The target is a thioredoxin domain-containing protein from Paniceae.

Target sequence: MGCCGSSAVDDEEHLDYSAGKVTIIPDLRCWELKLNEASELGQTVVVKFSATWCGPCRNAAPVFAELSLKHSDLLFMSIDVDELPELVTQFDVRATPTFIFMRDKKEIDKLVGGNQEDLQKKFDPYCQQN

Starting nanobody, numbered sequentially along the chain: QVQLVESGGGLVQAGGSLRLSCAASGRTGSLNYMGWFRQAPGKERESVAAIRYSRGSWHYADSVKGRFTISRDNSKNTVYLQMNSLKPEDTAVYYCAAIFPDKDGGFEIDIYWGQGTQVTVSS

This is the structural model for those sequences.
């Protein structure tokens, strides 16, 4: 509802997040709103920077969606690099996919590339927390 | 290695027209994205118009639909922004941005910003 609509298929026919709860961020206002909400809740945010032209991004999308269900206490977000170049510059994103972990509106970890084992390993600290 | 060369900014009367251009040089080949942003004093930078080459789609901000037209010259990696029926509210620094695919077919991205060009629309 708010500023951040989520559509499983319309703009994401190459990025399939339908298995999970991934928030698609369409603009800077939505970005700021979601980060403020997450910060107020003490919630860690995981941001996937992706492009529709990027095969590894398409391959990682179902895994990212499954992780969003497994780690439902984190907020999972998707950014299209062709829509939000300001954020690409802000986080020094040089390749797709890139995953940024954030807390209190600040980057706390970064994973570059679409290696799915590496992505799953980044969640090890969160698997040990109840 | 890549440079964005902007041209066409300046002072124009309300109701007038202006054409901006942005040429990406220093690299041959296809772009994934090329477009225009603007930032007025005291406001956040906003997207104005863009060509998303990877999607074959075009974007316009609601505030400029029907007045601005983005176009391309694929032979020169150049985009143009035709701005018609200009209003004082269009006064801003206009920035060009471009995204290239990785030269080797990989998944690295390079995003480039132009230096910005001032557009001033007088009453």
């Amino acid at each position: 509802m708010g500023c951040c609509g989520s559509s499983a298929v319309d703009d994401e026919e190459h990025l399939d997040y339908s298995a999970g709860k991934v928030t698609i961020i369409p603009d800077l206002r939505c970005w700021e709103l979601k980060l403020n909400e997450a910060s107020e809740l003490g919630q860690t945010v995981v941001v996937k920077f992706s492009a529709t032209w990027c095969g590894p991004c398409r391959n990682a999308a179902p895994v990212f969606a499954e992780l969003s269900l497994k780690h439902s206490d984190l907020l999972f977000m998707s950014i299209d690099v062709d829509e939000l170049p300001e954020l690409v510059t802000q986080f020094d994103v040089r390749a797709t996919p890139t995953f940024i972990f954030m807390r209190d509106k600040k980057e706390i970890d970064k994973l570059v590339g679409g290696n799915q084992e590496d992505l799953q390993k980044k969640f090890d600290p969160y698997c040990q927390q109840n | 290695q890549v440079q964005l060369v902007e041209s066409g900014g300046g002072l124009v009367q309300a109701g007038g027209s202006l054409r901006l251009s942005c040429a990406a040089s220093g690299r041959t080949g296809s772009l994934n994205y090329m477009g225009w942003f603007r930032q007025a004093p005291g406001k956040e930078r906003e997207s104005v118009a863009a060509i998303r080459y990877s999607r074959g789609s075009w974007h316009y901000a609601d505030s400029v639909k029907g007045r601005f037209t983005i176009s391309r010259d694929n032979s020169k990696n150049t985009v143009y922004l035709q701005m018609n029926s200009l209003k004082p509210e269009d006064t801003a620094v206009y920035y060009c941005a471009a995204i290239f695919p990785d030269k080797d077919g990989g998944f690295e991205i390079d995003i480039y910003w132009g230096q910005g060009t001032q557009v001033t629309v007088s009453s």

All structures and effects on binding described here are computed predictions, not laboratory measurements.

## Step 1: F107->N

Problem: What happens when F107->N replaces an aromatic ring in the binder's CDR3 with a small amide?

Solution: The edit is predicted to be advantageous and gives a new running best. N107 loses the ring's contact with target C54, but still touches target P56 and keeps the backbone hydrogen bonding to target T96. The ring appears dispensable, though the contacts do not explain the gain.

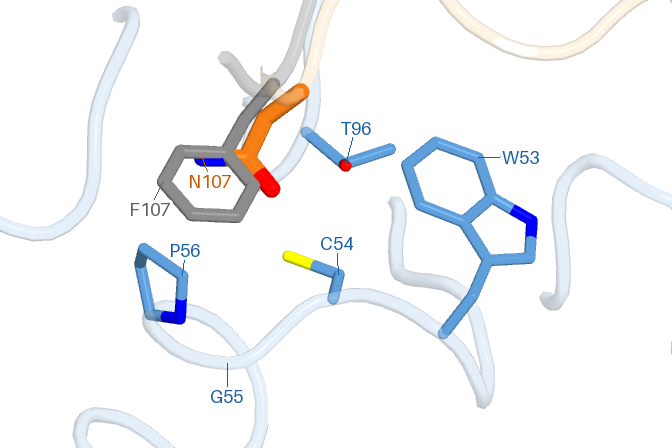
F107->N near target W53, C54, P56 and T96, with the old side chain gray, the new one orange and target residues blue. Each close-up shows one of several predicted models, with close polar atoms joined by dashes; some don't hold up in repeat predictions, and the text doesn't count them.

## Step 2: N32->S

Problem: In the binder's CDR1, N32->S shortens a polar side chain. How does the design respond?

Solution: This is predicted to be advantageous, and S32 joins the running best. Asparagine only grazes target W53 and D82, whereas serine rests against W53 and hydrogen-bonds to D82. Binder Y33 and R52 also gain contact with D82, although binder N107 and I109 give up some contacts. The small hydroxyl probably lets the loop settle closer.

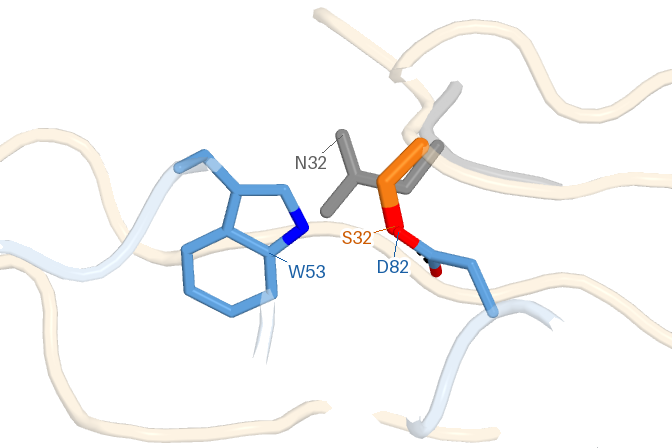
N32->S beside target W53 and D82.

## Step 3: Y33->Q

Problem: Next door in CDR1, can glutamine stand in for tyrosine through Y33->Q?

Solution: The swap is predicted to be severely damaging, so Y33 stays. Tyrosine lies against target D82 and P85; with glutamine, the binder cannot be placed reliably on the target. Aromatic rings stack well on proline, and a flexible amide may be a poor substitute for that flat face.

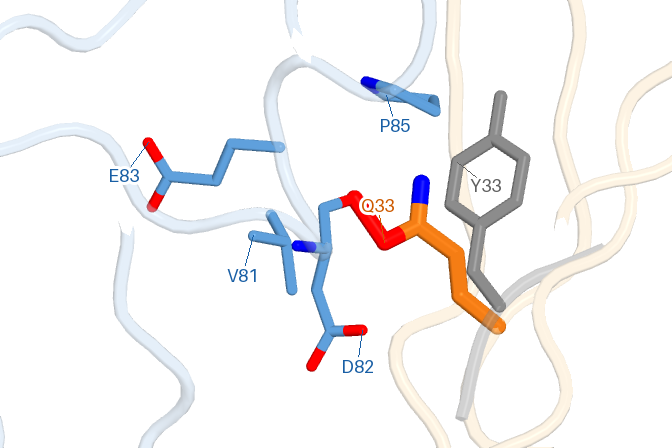
Y33->Q with target V81, D82, E83 and P85.

## Step 4: S32->L

Problem: What does S32->L, which puts a larger, hydrophobic side chain in CDR1, do to the running best?

Solution: Leucine is predicted to be highly damaging and is dropped. Serine's contact with target W53 and hydrogen bond to target D82 give way to a complex too uncertain to interpret. Leucine's side chain cannot make that bond and may be too bulky.

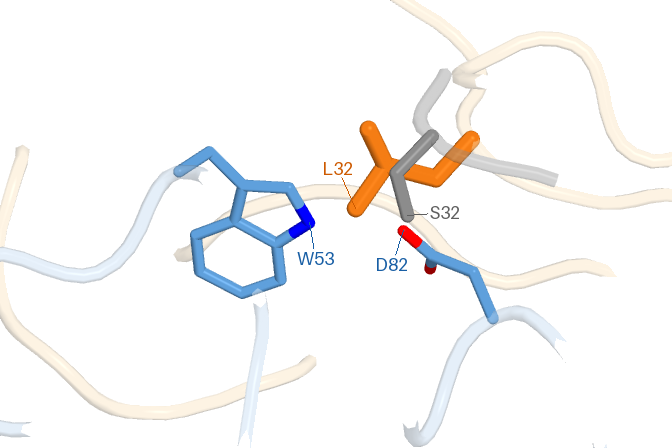
S32->L next to target W53 and D82.

## Step 5: Y33->N

Problem: How does a shorter amide than glutamine fare in CDR1, with Y33->N?

Solution: It too is predicted to be severely damaging, leaving the running best unchanged. No dependable arrangement emerges once the ring against target D82 and P85 is gone. With either amide, the missing ring is the likely cause.

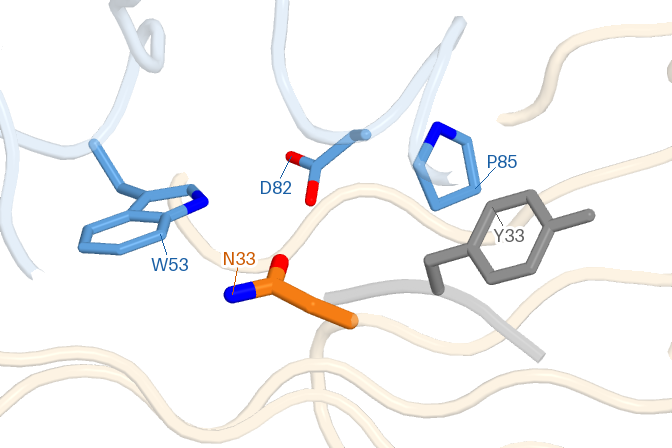
Y33->N among target W53, D82 and P85.

## Step 6: I99->R

Problem: I99->R introduces a long, positive side chain near the start of the binder's CDR3. What follows?

Solution: The predicted effect is strongly damaging, and I99 is kept. Isoleucine only brushes target V81, D82 and P85, yet arginine leaves the binder without a credible placement. Despite the nearby acid, there may be too little room or water for a large charged group.

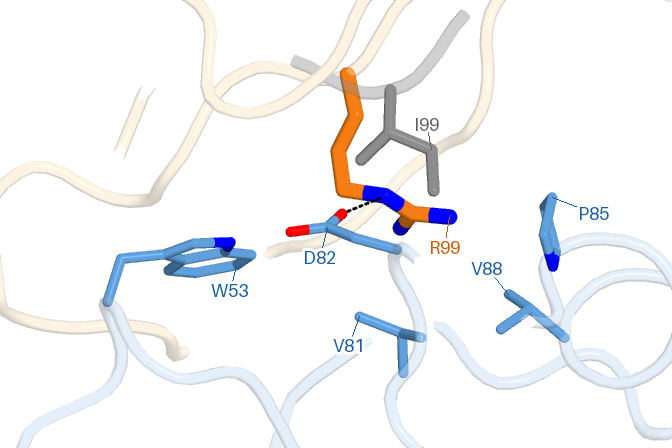
I99->R with target W53, V81, D82, P85 and V88.

## Step 7: R55->Y

Problem: Suppose R55->Y trades a charge in the binder's CDR2 for a ring and a hydroxyl. Which way does the design move?

Solution: The trade is predicted to be damaging, so R55 remains. Arginine forms salt bridges with target D80 and E83. Tyrosine touches and hydrogen-bonds to the same acids, while binder R52 stops resting against target D82. Neutral hydrogen bonds seem not to replace charge pairing on this acidic patch.

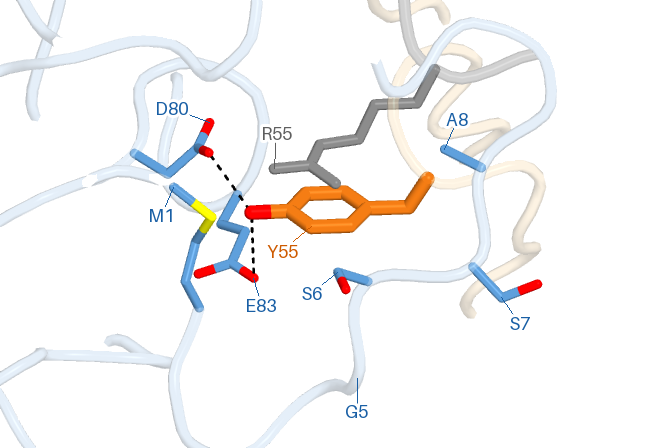
R55->Y with target D80, E83 and N-terminal residues including M1 and S7.

## Step 8: L31->I

Problem: L31->I moves the branch point of a hydrophobic side chain in the binder's CDR1. Does it matter?

Solution: The edit is predicted to be tolerated, with essentially no change, and the running best keeps L31. Neither residue holds a steady contact with the target, which plausibly explains the indifference.

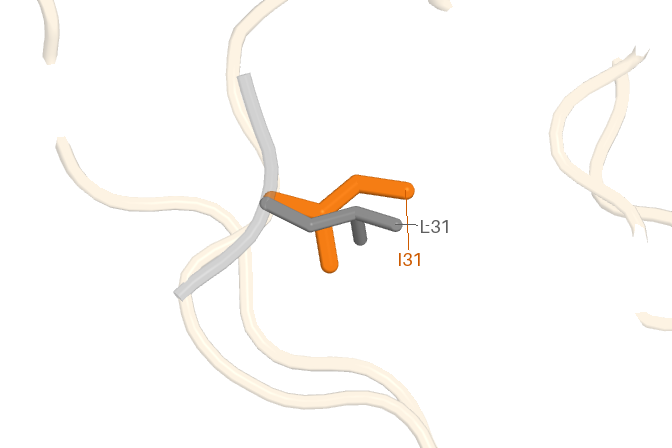
L31->I, with no target residue near enough to draw.

## Step 9: I109->W

Problem: What is the effect of enlarging a hydrophobic residue in the binder's CDR3 with I109->W?

Solution: Tryptophan is predicted to be damaging and is not adopted. Isoleucine nestles against target W53, V93, R94 and T96 and pairs its backbone with that of R94. Tryptophan keeps the pairing, loses V93, reaches target V81, V88 and A95, and hydrogen-bonds to T96. Binder D110 even gains a salt bridge to target R94. These contacts do not explain the setback, and a busier interface need not be a better one.

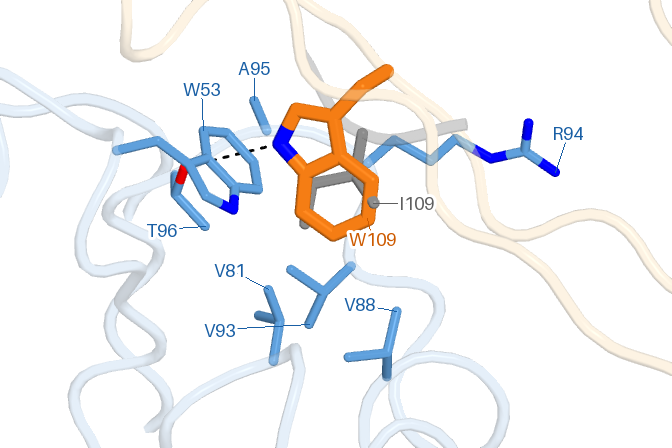
I109->W amid target W53, V81, V88, V93, R94, A95 and T96.

## Step 10: Y33->H

Problem: Y33->H keeps an aromatic ring in CDR1 but makes it smaller and more polar. What should we expect?

Solution: Histidine is predicted to be very damaging, and tyrosine stays. The new ring retains target P85 but loses target D82. The binder shifts, gaining some contacts elsewhere while its S32 parts from target W53 and D82. Aromatic character alone appears insufficient; tyrosine's size or hydroxyl may matter too.

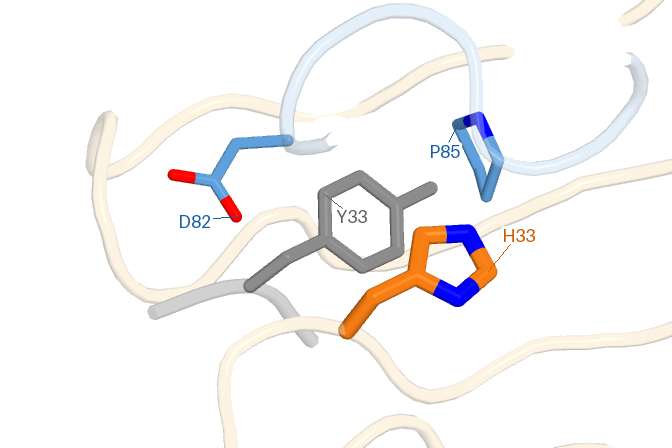
Y33->H beside target D82 and P85.

## Step 11: Y33->I

Problem: Would a purely hydrophobic side chain suit the same binder position, as in Y33->I?

Solution: This edit is predicted to be severely damaging and is discarded. Where tyrosine meets target D82 and P85, isoleucine yields no trustworthy complex. Together with the amides and histidine, it suggests a need for a broad ring with tyrosine's reach.

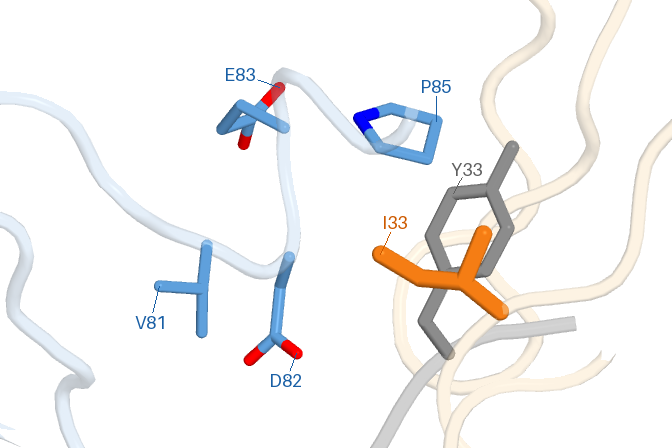
Y33->I near target V81, D82, E83 and P85.

## Step 12: S54->Q

Problem: In the binder's CDR2, S54->Q lengthens a polar side chain. What does the extra length bring?

Solution: A damaging effect is predicted, so S54 is retained. Serine hydrogen-bonds to target D82, whereas glutamine leans on target W53 instead. Binder R52 gains a salt bridge with target E83, but that apparently does not repay the loss of a well-placed hydroxyl.

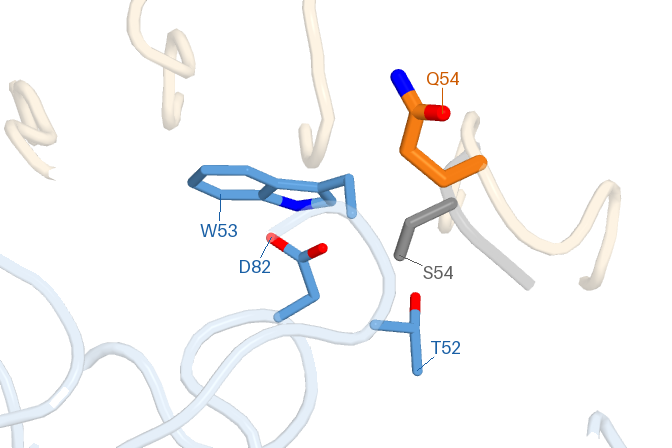
S54->Q with target T52, W53 and D82.

## Step 13: R55->D

Problem: What if R55->D reverses a charge in CDR2?

Solution: The reversal is predicted to be damaging, and the running best stands. Arginine's salt bridges to target D80 and E83 vanish, aspartate finds no lasting partner, and the binder moves on the target. As with tyrosine, the missing positive charge is the likely cost, perhaps joined here by repulsion.

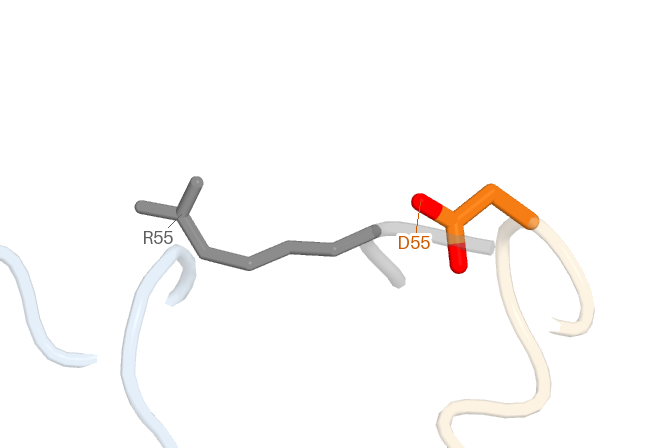
R55->D, with the old binder overlaid on the new pose and no target residue close enough to draw.

## Step 14: I111->W

Problem: Late in the binder's CDR3, I111->W replaces a branched side chain with a broad double ring. How does it fare?

Solution: The edit is predicted to be highly damaging, so I111 stays. Isoleucine sits against target P85 and V88, and with tryptophan the binder's position becomes uncertain. The space against this target helix may be too tight for an indole.

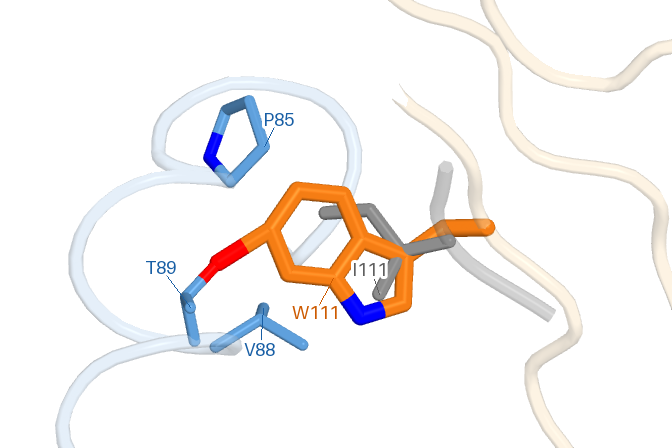
I111->W by target P85, V88 and T89.

## Step 15: S32->R

Problem: S32->R offers the target a positive charge from CDR1. Is it welcome?

Solution: Arginine is predicted to be severely damaging here, and serine is kept. Serine touches target W53 and bonds to target D82, while arginine produces no reliable complex. Since leucine fares similarly, size is the likely shared obstacle, even for a residue that could pair with the acid.

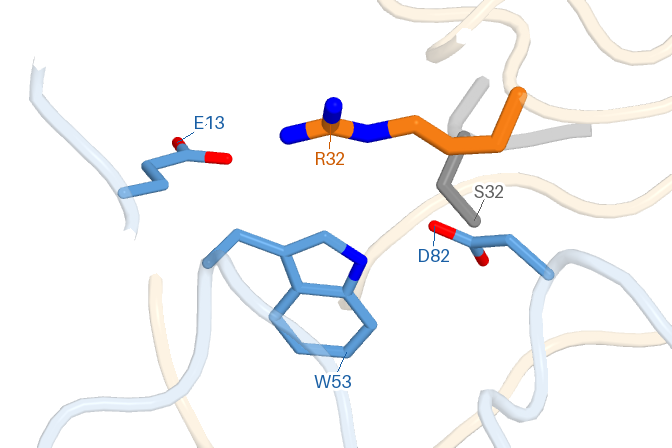
S32->R with target E13, W53 and D82.

## Step 16: R52->H

Problem: How does the binder's CDR2 take R52->H, which installs a shorter, mostly neutral side chain?

Solution: The change is predicted to be damaging and is left behind. Arginine lies along target D82 and E83 and hydrogen-bonds to the D82 backbone. Histidine still touches D82 but bonds to E83 instead. Binder S32 and S54 lose their hydrogen bonds to D82, as does binder W113 to target T89, suggesting that arginine supports a wider network.

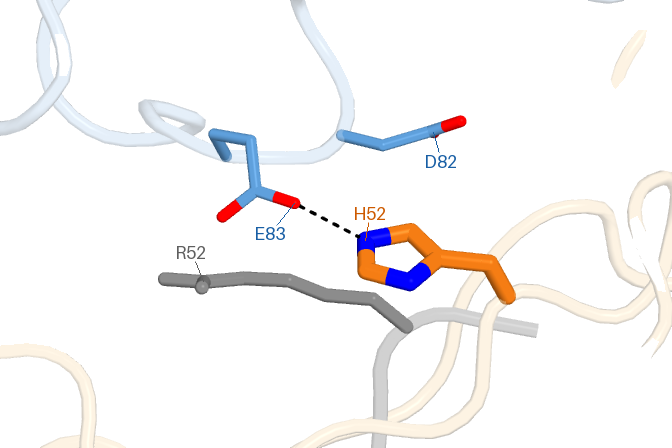
R52->H beside target D82 and E83.

## Step 17: P101->L

Problem: P101->L exchanges a rigid proline in the binder's CDR3 for leucine. What is the result?

Solution: Leucine is predicted to be advantageous and enters the running best. Both residues contact target W53, but the binder repositions. Its Y33 and S47 now meet target E86, and its F37 meets target T89. In exchange, binder S32 leaves target W53 and D82, and Y33 also leaves D82. A freer loop may allow a better seat along the target helix, though the local contact alone does not explain the gain.

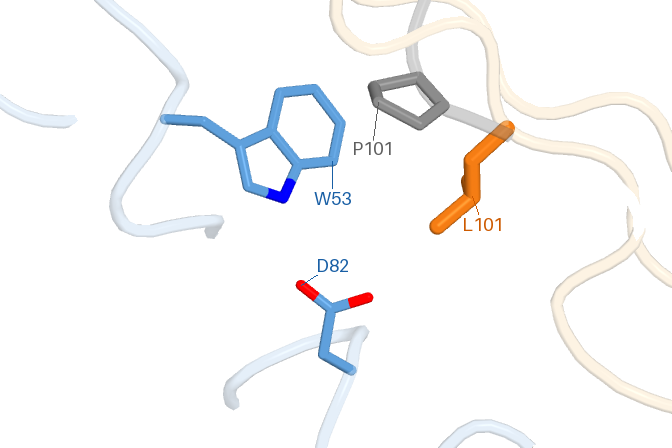
P101->L near target W53 and D82.

## Step 18: A50->I

Problem: At the start of the binder's CDR2, A50->I adds hydrophobic bulk. How does it compare with the running best?

Solution: It is predicted to be damaging, so A50 remains. Alanine scarcely reaches target E86, while isoleucine presses against target P85 and E86. Binder L101 gains target D82, but binder Y33 and H59 lose E86, and binder R55 loses D82. The added bulk may win its contacts at its neighbors' expense.

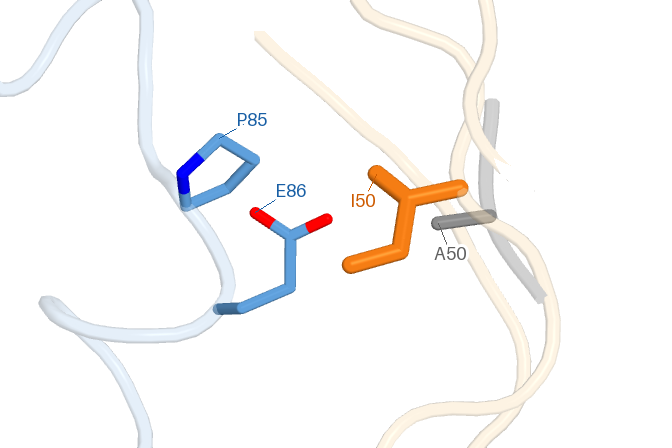
A50->I next to target P85 and E86.

## What this target wants

The best design overall carries F107->N, N32->S and P101->L. Together they are predicted to be strongly advantageous over the start, and the interface is modelled with confidence.

Final sequence: QVQLVESGGGLVQAGGSLRLSCAASGRTGSLSYMGWFRQAPGKERESVAAIRYSRGSWHYADSVKGRFTISRDNSKNTVYLQMNSLKPEDTAVYYCAAIFLDKDGGNEIDIYWGQGTQVTVSS

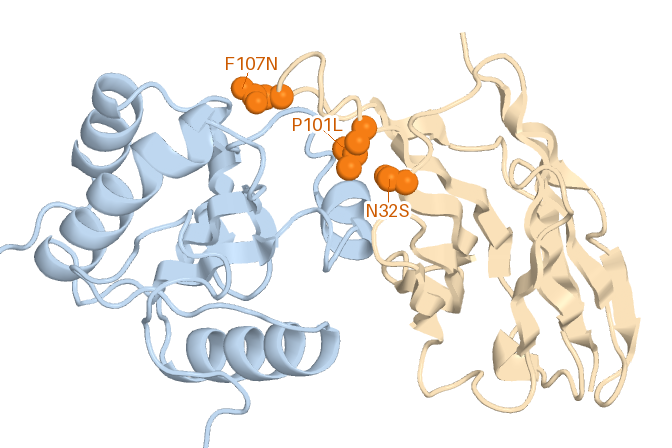
The final complex, with the target pale blue, the binder pale orange and the side chains changed from the start as orange spheres.

At the target's acidic patch of D80, D82 and E83, the predictions favor well-placed positive charges and a short hydrogen-bond donor. Binder R55 pairs with D80 and E83, binder K103 pairs with D82, and binder S54 offers D82 its hydroxyl. Binder R52 ends up paired with target E86.

Along the target surface from P85 to A95, they favor tyrosine at binder position 33, against P85 and E86, and moderately sized hydrophobic residues at binder I99, I109 and I111. Framework residues F37 and W113 also touch this surface, though neither is varied. Binder N107 and I109 make backbone hydrogen bonds to target T96 and R94 respectively, with no ring needed at 107, while binder L101 covers target W53.

The predictions also favor keeping binder positions 32 and 50 small, although the evidence for 32 comes from before the binder repositions. They argue against replacing Y33, removing the positive charge at 52 or 55, lengthening S54, and placing arginine at 99 or tryptophan at 109 or 111.